The target is UPF0235 protein VV2877, and the binder is a nanobody.

Target sequence: MNPAVWLDGEDVVLRLYIQPKASRDKILGLHGDELKIAITAPPVDGKANGHLTKLLGKWFKVAKSLVTIEKGELGRHKQVRVHTPQQIPDEVKAIL

Starting nanobody, numbered sequentially along the chain rather than by an antibody scheme: EVQLVESGGGLVQAGGSLRLSCVASGIDIGKTSIAWYRQPPGNERDWVATIVSGRTFYADSVKGRFTVSRDNAKNTLYLQMNSLEPEDTATYYCWDNKNNIWGQGTLVTVSS

Predicted complex (target, then binder):
């Protein structure tokens, strides 16, 4: 059973459940075996994915080019890698 | 099976110190992600600290006051709590993320 988030060397890997069209961008916590994230972007893959990578870059203090969607580019279930984050959100640290 | 048992809680005056223990069985504490959480009376559980892959992380509210350590020979995780405040009053739990196992908790009461 893979956890919702884990360390892979200097990277952090996240298994996400995405809730689009939310009123705020926010980490909502564990949702089963995934980390639930609300995003304000509409549920259109190009806009949702672009918004997500920018948002994670901001939260983890890295350029968005260091945020890679590894699986689930289509749909709400995604695996995302943050390369060499300069900061890790507390909501992620709490479930590592 | 996996079991976590917390101990070391009690009544302490503000400014005081206390060390909690979390004894594990059924897992190797040196190879597992373990966290400390606390549940203040009438509130939800709050994250306190995590130890994983030789790294330690702390909630902002406890940084500089609390220290996580472990003794692999005793399969025990410790939480050293210094400069305790009344707001630290809670039942403290350790949590094994991989197996989603909680201990029974140990009560810490900080009086002014």
């Amino acid at each position: 059973m893979n956890p919702a988030v884990w360390l892979d060397g200097e990277d952090v890997v996240l298994r996400l459940y995405i809730q689009p069209k939310a009123s705020r961008d926010k980490i909502l916590g564990l949702h089963g075996d995934e980390l639930k994230i609300a995003i304000t972007a509409p549920p259109v893959d190009g806009k949702a994915n672009g918004h997500l990578t920018k948002l994670l870059g901001k939260w983890f203090k890295v350029a968005k080019s260091l945020v890679t969607i590894e699986k689930g580019e289509l749909g709400r279930h995604k695996q995302v890698r943050v390369h060499t984050p300069q900061q890790i959100p507390d909501e992620v640290k709490a479930i590592l | 099976e996996v079991q976590l048992v917390e101990s070391g809680g009690g009544l302490v005056q503000a400014g005081g110190s206390l060390r909690l223990s979390c004894v594990a069985s059924g897992i190797d504490i040196g190879k597992t992600s373990i966290a400390w959480y606390r549940q203040p009376p009438g509130n939800e559980r709050d994250w306190v600290a995590t130890i994983v892959s030789g790294r330690t992380f702390y909630a902002d509210s406890v940084k500089g006051r609390f220290t996580v350590s472990r003794d692999n020979a005793k399969n025990t995780l410790y939480l050293q709590m210094n400069s305790l405040e009344p707001e630290d009053t809670a039942t403290y739990y350790c949590w094994d993320n991989k197996n989603n196992i909680w201990g029974q908790g140990t009560l810490v009461t900080v009086s002014s």

Everything below about structure and binding was calculated by computer; none of it was tested at the bench.

The first round combined Ser33→Ala + Arg55→Pro + Phe57→Lys. In the starting design, the Ser33 side chain hydrogen-bonded to the backbone of target Leu96, Arg55 lay against target Leu7, and Phe57 covered target Ile88, Lys93 and Leu96. The triple mutant is expected to be a much weaker binder, and the model could not place it with confidence, so no new contacts can be read. One likely factor is Lys57, whose charge suits nonpolar Ile88 and Leu96 less well than a phenyl ring does. The starting design remained the best design so far.

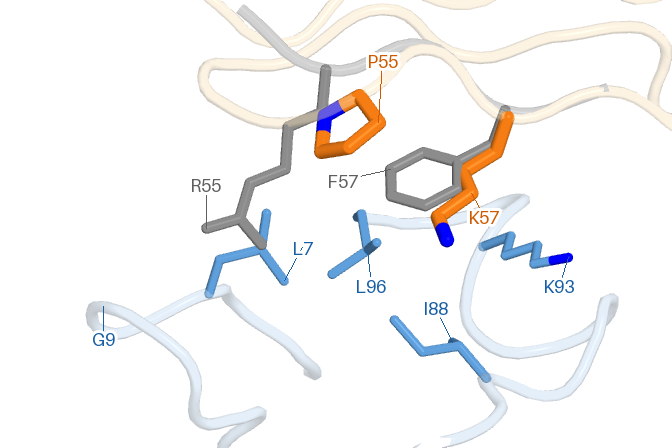
Binder mutations Phe57→Lys and Arg55→Pro laid onto the earlier design's pose, with the old side chains in gray, the new ones in orange and target residues Leu7, Gly9, Ile88, Lys93 and Leu96 in blue. Only one of the repeated predictions is pictured each time, with dashes for its possible hydrogen bonds; the discussion ignores those that don't recur across predictions.

Next came Thr50→Val + Arg55→Lys + Phe57→Arg, again on the starting design. Thr50, in the second binding loop, had used its side chain to hydrogen-bond to the backbone of target Lys93; Arg55 and Phe57 had the contacts just described. Computed binding went down sharply, once more without a trustworthy pose. Valine cannot make threonine's side-chain hydrogen bond, which may have contributed, but the three mutations cannot be separated. None was kept.

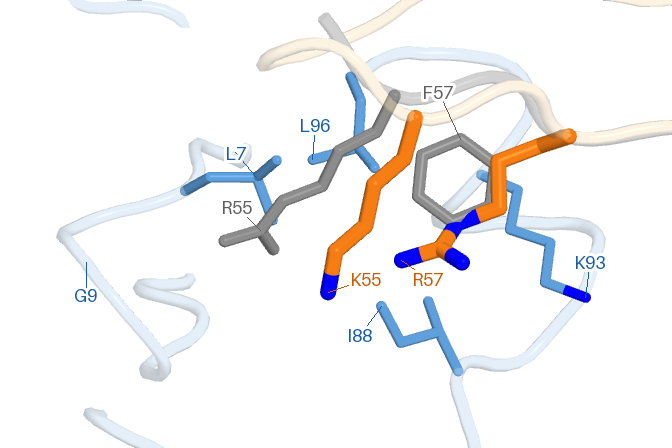
Phe57→Arg and Arg55→Lys on the binder, laid onto the earlier design's pose, near target residues Leu7, Gly9, Ile88, Lys93 and Leu96.

The third round paired Ile34→Met + Ser53→Asp. Neither original residue had a steady contact with the target: Ile34 sits in the first binding loop and Ser53 in the second. Even so, the pair is predicted to bind far more weakly, and the modelled complex was too uncertain to interpret. The contacts do not explain this result. The starting design still stood.

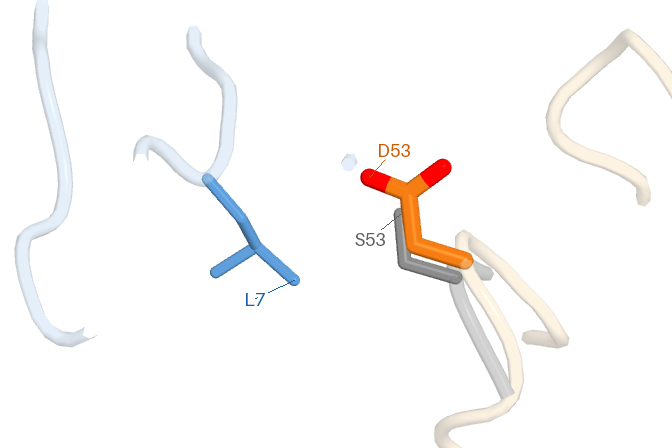
The binder mutation Ser53→Asp, shown with target residue Leu7.

Phe57→Tyr + Lys98→Arg followed. Phe57 still covered Ile88, Lys93 and Leu96 of the target, while Lys98, in the third binding loop, had no steady contact. This version is expected to be a stronger binder, and it became the best design so far. Tyr57 kept its place against Lys93 and Leu96, and Arg98 reached target Pro3 and hydrogen-bonded through its side chain to the backbone of Leu96. The new arginine contacts are a plausible source of the gain, though the tyrosine may have shared in it.

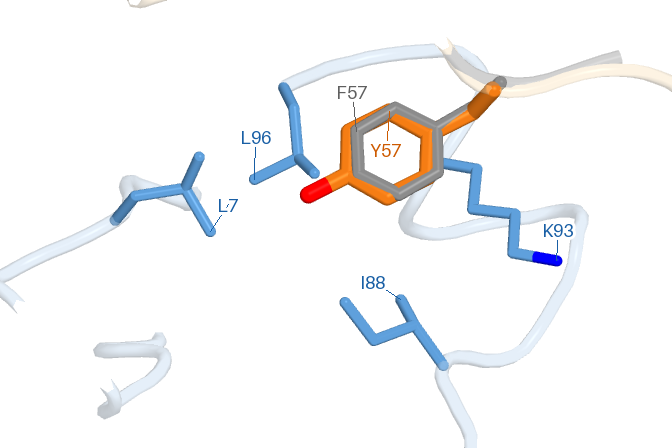
Phe57→Tyr on the binder, with target residues Leu7, Ile88, Lys93 and Leu96.

On that new background, the next round tried Tyr57→Leu + Tyr58→Asn. Tyr57 rested on target Lys93 and Leu96; its neighbor Tyr58 had no steady target contact. The double mutant is predicted to bind much more weakly, with no reliable placement on the target. Leucine is nonpolar but lacks an aromatic ring, so the loss of that flat surface beside Lys93 may matter. The design with Tyr57 and Arg98 was retained.

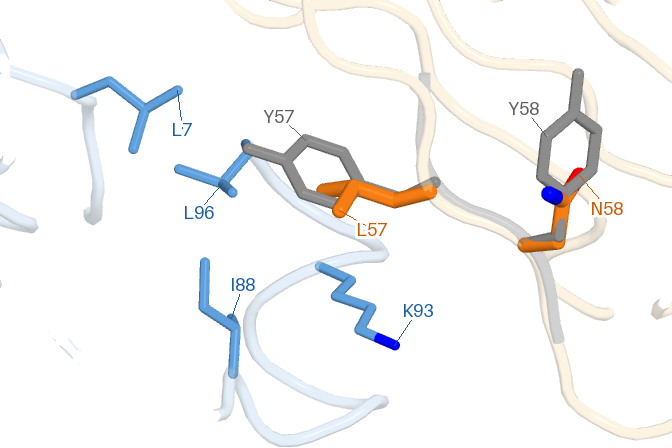
Tyr57→Leu and Tyr58→Asn on the binder, with target residues Leu7, Ile88, Lys93 and Leu96.

Three contact residues then changed together: Arg55→Ile + Tyr57→Trp + Arg98→Ile. In the best design so far, Arg55 touched Leu7 and hydrogen-bonded to the backbone of target Gly9, Tyr57 lay on Lys93 and Leu96, and Arg98 held Pro3 and the backbone of Leu96. Computed binding fell by a large margin, and the pose could not be trusted. Isoleucine side chains cannot form hydrogen bonds, so both arginine replacements probably cost something; the effect of Trp57 cannot be isolated. The mutations were dropped.

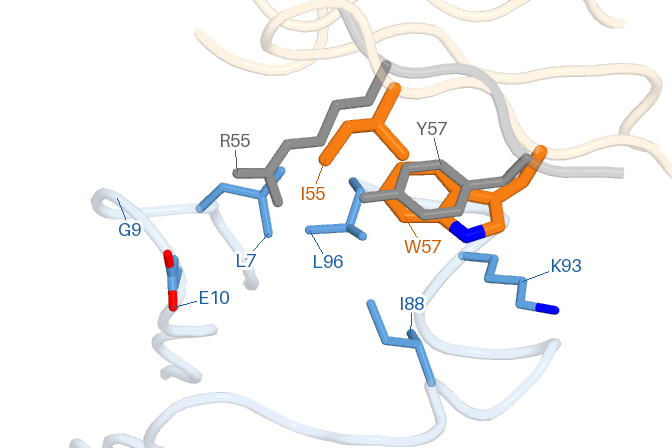
Tyr57→Trp and Arg55→Ile on the binder, with target residues Leu7, Gly9, Glu10, Ile88, Lys93 and Leu96.

The following round carried Val52→Ser + Arg55→Met. Val52 had packed against target Leu96, and Arg55 had kept its contacts with Leu7 and Gly9. This pair, too, is expected to be a far weaker binder, but here the new contacts could be read. Ser52 hydrogen-bonded to the backbone of Leu96, whereas Met55 made only slight contact with Leu7 and lost Gly9. Elsewhere, binder Thr50 gained a hydrogen bond to the backbone of target Ala94 as Tyr37 lost its own there. The uncharged methionine probably could not replace arginine's polar contact. The best design so far was unchanged.

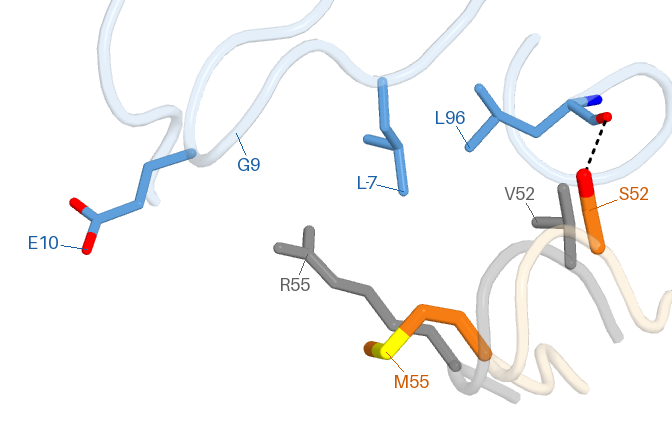
Arg55→Met and Val52→Ser on the binder, with target residues Leu7, Gly9, Glu10 and Leu96.

Ser33→Val + Tyr58→Arg came next. Ser33 still hydrogen-bonded to the backbone of Leu96, and Tyr58 still had no steady contact. The combination is predicted to bind much more weakly, in a complex the model could not settle. Valine, like the alanine tried earlier at position 33, has no side-chain group for that hydrogen bond, a likely part of the loss. Neither mutation went forward.

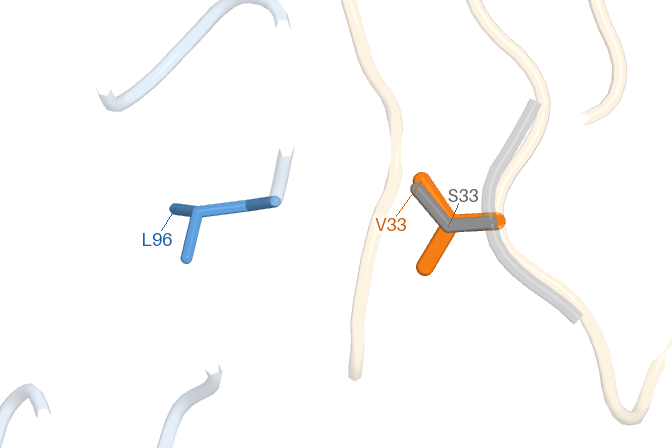
Ser33→Val on the binder, laid onto the earlier design's pose, with target residue Leu96.

Another round brought together Val52→Ile + Tyr57→Phe + Tyr58→Leu. Val52 packed on target Leu96, Tyr57 on Lys93 and Leu96, and Tyr58 on nothing steady. Computed binding dropped steeply and the pose was again unreliable. The contacts do not account for this well: isoleucine resembles valine, and Phe57 had been present in the starting design. The previous best was kept.

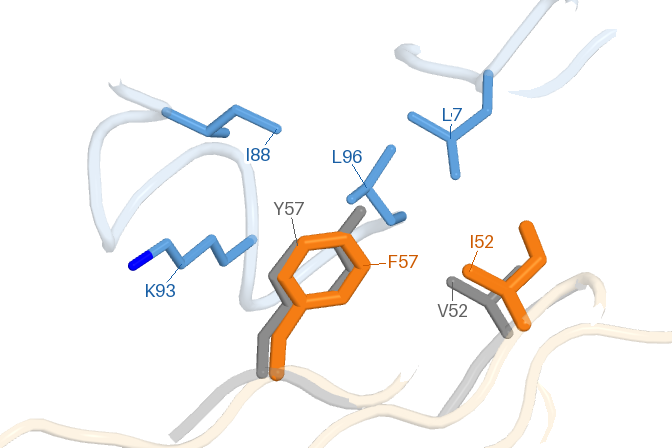
Tyr57→Phe and Val52→Ile on the binder, with target residues Leu7, Ile88, Lys93 and Leu96.

Then came Thr50→Asp + Asn97→Phe. Thr50 hydrogen-bonded to the backbone of Lys93, and Asn97, in the third loop, both packed on target Ile95 and hydrogen-bonded to its backbone. The pair is expected to be a far weaker binder, without a dependable model of the complex. Phenylalanine's side chain cannot make asparagine's hydrogen bond, which may be one cause, though Asp50 could be another. Both were set aside.

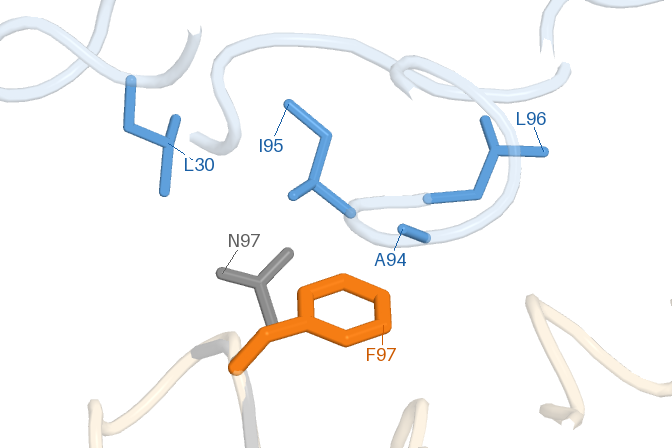
Asn97→Phe on the binder, laid onto the earlier design's pose, with target residues Leu30, Ala94, Ile95 and Leu96.

The next set was Thr32→Val + Ala35→Ile + Gly54→Ser. Ala35 only grazed target Ala94; the other two residues had no steady contact. This triple mutant is predicted to bind more tightly, and it replaced the best design so far. Ile35 now packed on Ile95, while Val32 and Ser54 still lacked steady contacts. Binder Arg55 also gained a salt bridge with target Glu10, though Val52 lost its packing on Leu96. The larger nonpolar side chain at position 35 is a reasonable explanation, but the three mutations were not tested apart.

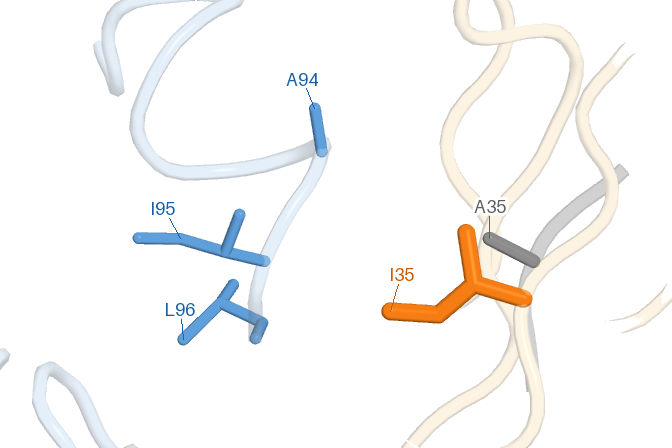
Ala35→Ile on the binder, with target residues Ala94, Ile95 and Leu96.

Ser53→Pro + Arg55→Ile + Tyr57→Pro were then made on this improved design. Ser53 had slight contact with Leu7. Arg55 touched Leu7, hydrogen-bonded to the backbone of Gly9 and paired with Glu10, while Tyr57 covered Ile88, Lys93 and Leu96. Computed binding went down greatly, and no pose was convincing. Isoleucine cannot keep arginine's charge pairing with Glu10, a probable loss alongside that of the Tyr57 ring. The parent design stayed in place.

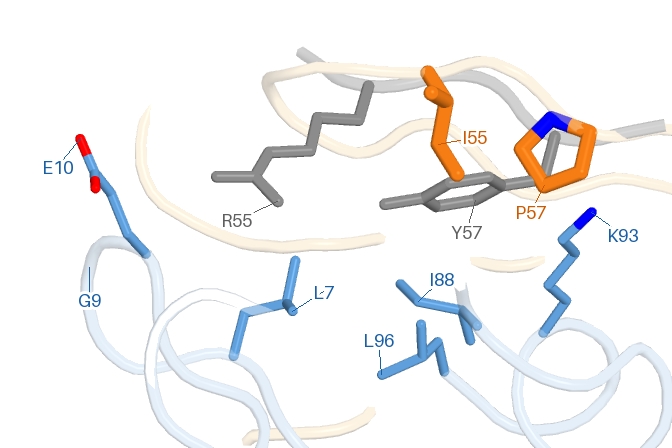
Tyr57→Pro and Arg55→Ile on the binder, with target residues Leu7, Gly9, Glu10, Ile88, Lys93 and Leu96.

The pair Val52→Met + Tyr57→Asp followed. Val52 now made only slight contact with Leu7 and Leu96, whereas Tyr57 covered Ile88, Lys93 and Leu96. This version is expected to be a much weaker binder, and its placement was not credible. Although Asp57 carries a charge opposite to that of Lys93, it offers no ring to cover Ile88 and Leu96, perhaps the greater need. It was not adopted.

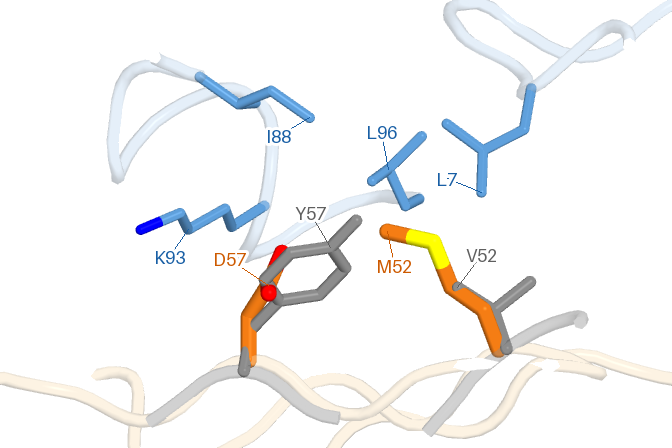
Tyr57→Asp and Val52→Met on the binder, laid onto the earlier design's pose, with target residues Leu7, Ile88, Lys93 and Leu96.

Ile34→Leu + Ile35→Ala altered two neighbors in the first loop. Ile34 had no steady contact, and Ile35 packed on target Ile95. The pair is predicted to bind more weakly, a clear loss but not one of the large ones. Leu34 still touched nothing steadily, and Ala35 no longer held Ile95. The smaller side chain at position 35 probably explains at least part of the loss. The design with Ile35 was retained.

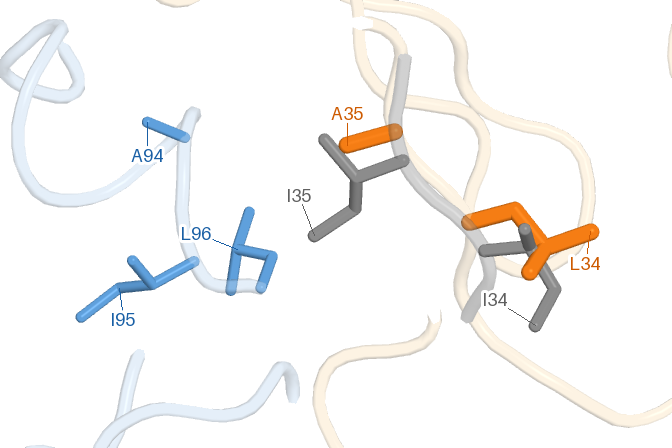
Ile35→Ala and Ile34→Leu on the binder, with target residues Ala94, Ile95 and Leu96.

Ile35→Ala returned in another round, with Tyr57→Phe + Arg98→Asp. Ile35 packed on Ile95, Tyr57 on Ile88, Lys93 and Leu96, and Arg98 on Pro3. Computed binding fell heavily, and the contacts could not be resolved. Losing Ile35's bulk may have contributed, as may replacing the long Arg98 with a short side chain of opposite charge. The best design so far held.

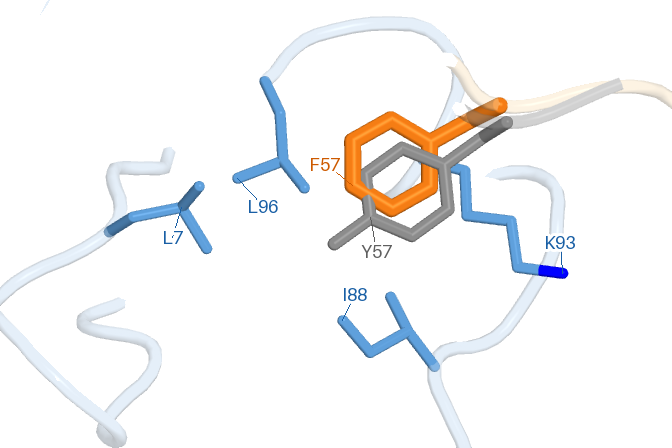
Tyr57→Phe on the binder, with target residues Leu7, Ile88, Lys93 and Leu96.

The next combination was Thr50→Met + Tyr57→Leu + Trp95→Tyr. Thr50 hydrogen-bonded to the backbone of Lys93, Tyr57 covered Ile88, Lys93 and Leu96, and Trp95 packed on target Leu30 and Ile95. The triple mutant is expected to be a far weaker binder, with no pose worth interpreting. Methionine cannot make threonine's hydrogen bond, and Tyr95 offers a smaller ring than tryptophan, but their shares of the loss are unknown. These mutations were rejected.

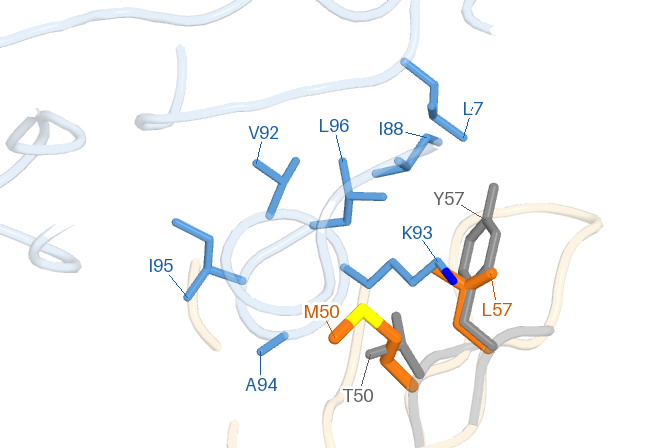
Tyr57→Leu and Thr50→Met on the binder, laid onto the earlier design's pose, with target residues Leu7, Ile88, Val92, Lys93, Ala94, Ile95 and Leu96.

The best design overall was therefore the one carrying Thr32→Val, Ala35→Ile, Gly54→Ser, Phe57→Tyr and Lys98→Arg. It is predicted to bind far more tightly than the starting nanobody, though confidence in its modelled interface is only moderate.

Final nanobody sequence: EVQLVESGGGLVQAGGSLRLSCVASGIDIGKVSIIWYRQPPGNERDWVATIVSSRTYYADSVKGRFTVSRDNAKNTLYLQMNSLEPEDTATYYCWDNRNNIWGQGTLVTVSS

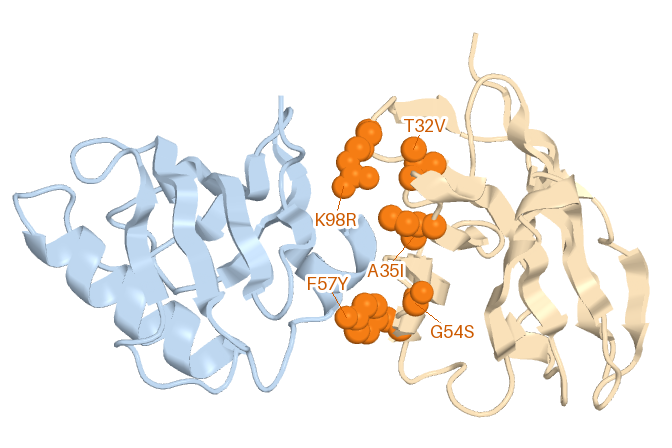
The whole final complex, with the target in pale blue, the binder in pale orange and the side chains that differ from the start as orange spheres.

The predictions favor a binder that combines nonpolar cover with side-chain hydrogen bonds to the backbone of the target's 93–96 stretch. At position 57, an aromatic ring suits Ile88, Lys93 and Leu96: phenylalanine served in the starting design and tyrosine in the final one, while every set containing a charged residue, leucine, proline or tryptophan there did badly. Position 35 seems to want a bulky nonpolar side chain against Ile95, and Trp95 adds broad cover over Leu30 and Ile95. Ser33, Thr50 and Asn97 are best left able to hydrogen-bond. Arg55 suits the mix of Leu7, Gly9 and Glu10, and Arg98 is favored beside Pro3.

What to avoid is trading these polar side chains for purely nonpolar ones, or placing charge at position 57. Changes at positions 34, 53 and 58 also deserve caution, since they appeared only in losing sets despite little or no target contact. Most mutations were tested in company, so these are leanings rather than isolated effects. Two features remain untested: binder Asp60 lies near target Asp90, and binder Lys63 near target Lys93. Both put like charges close together and may leave room for improvement.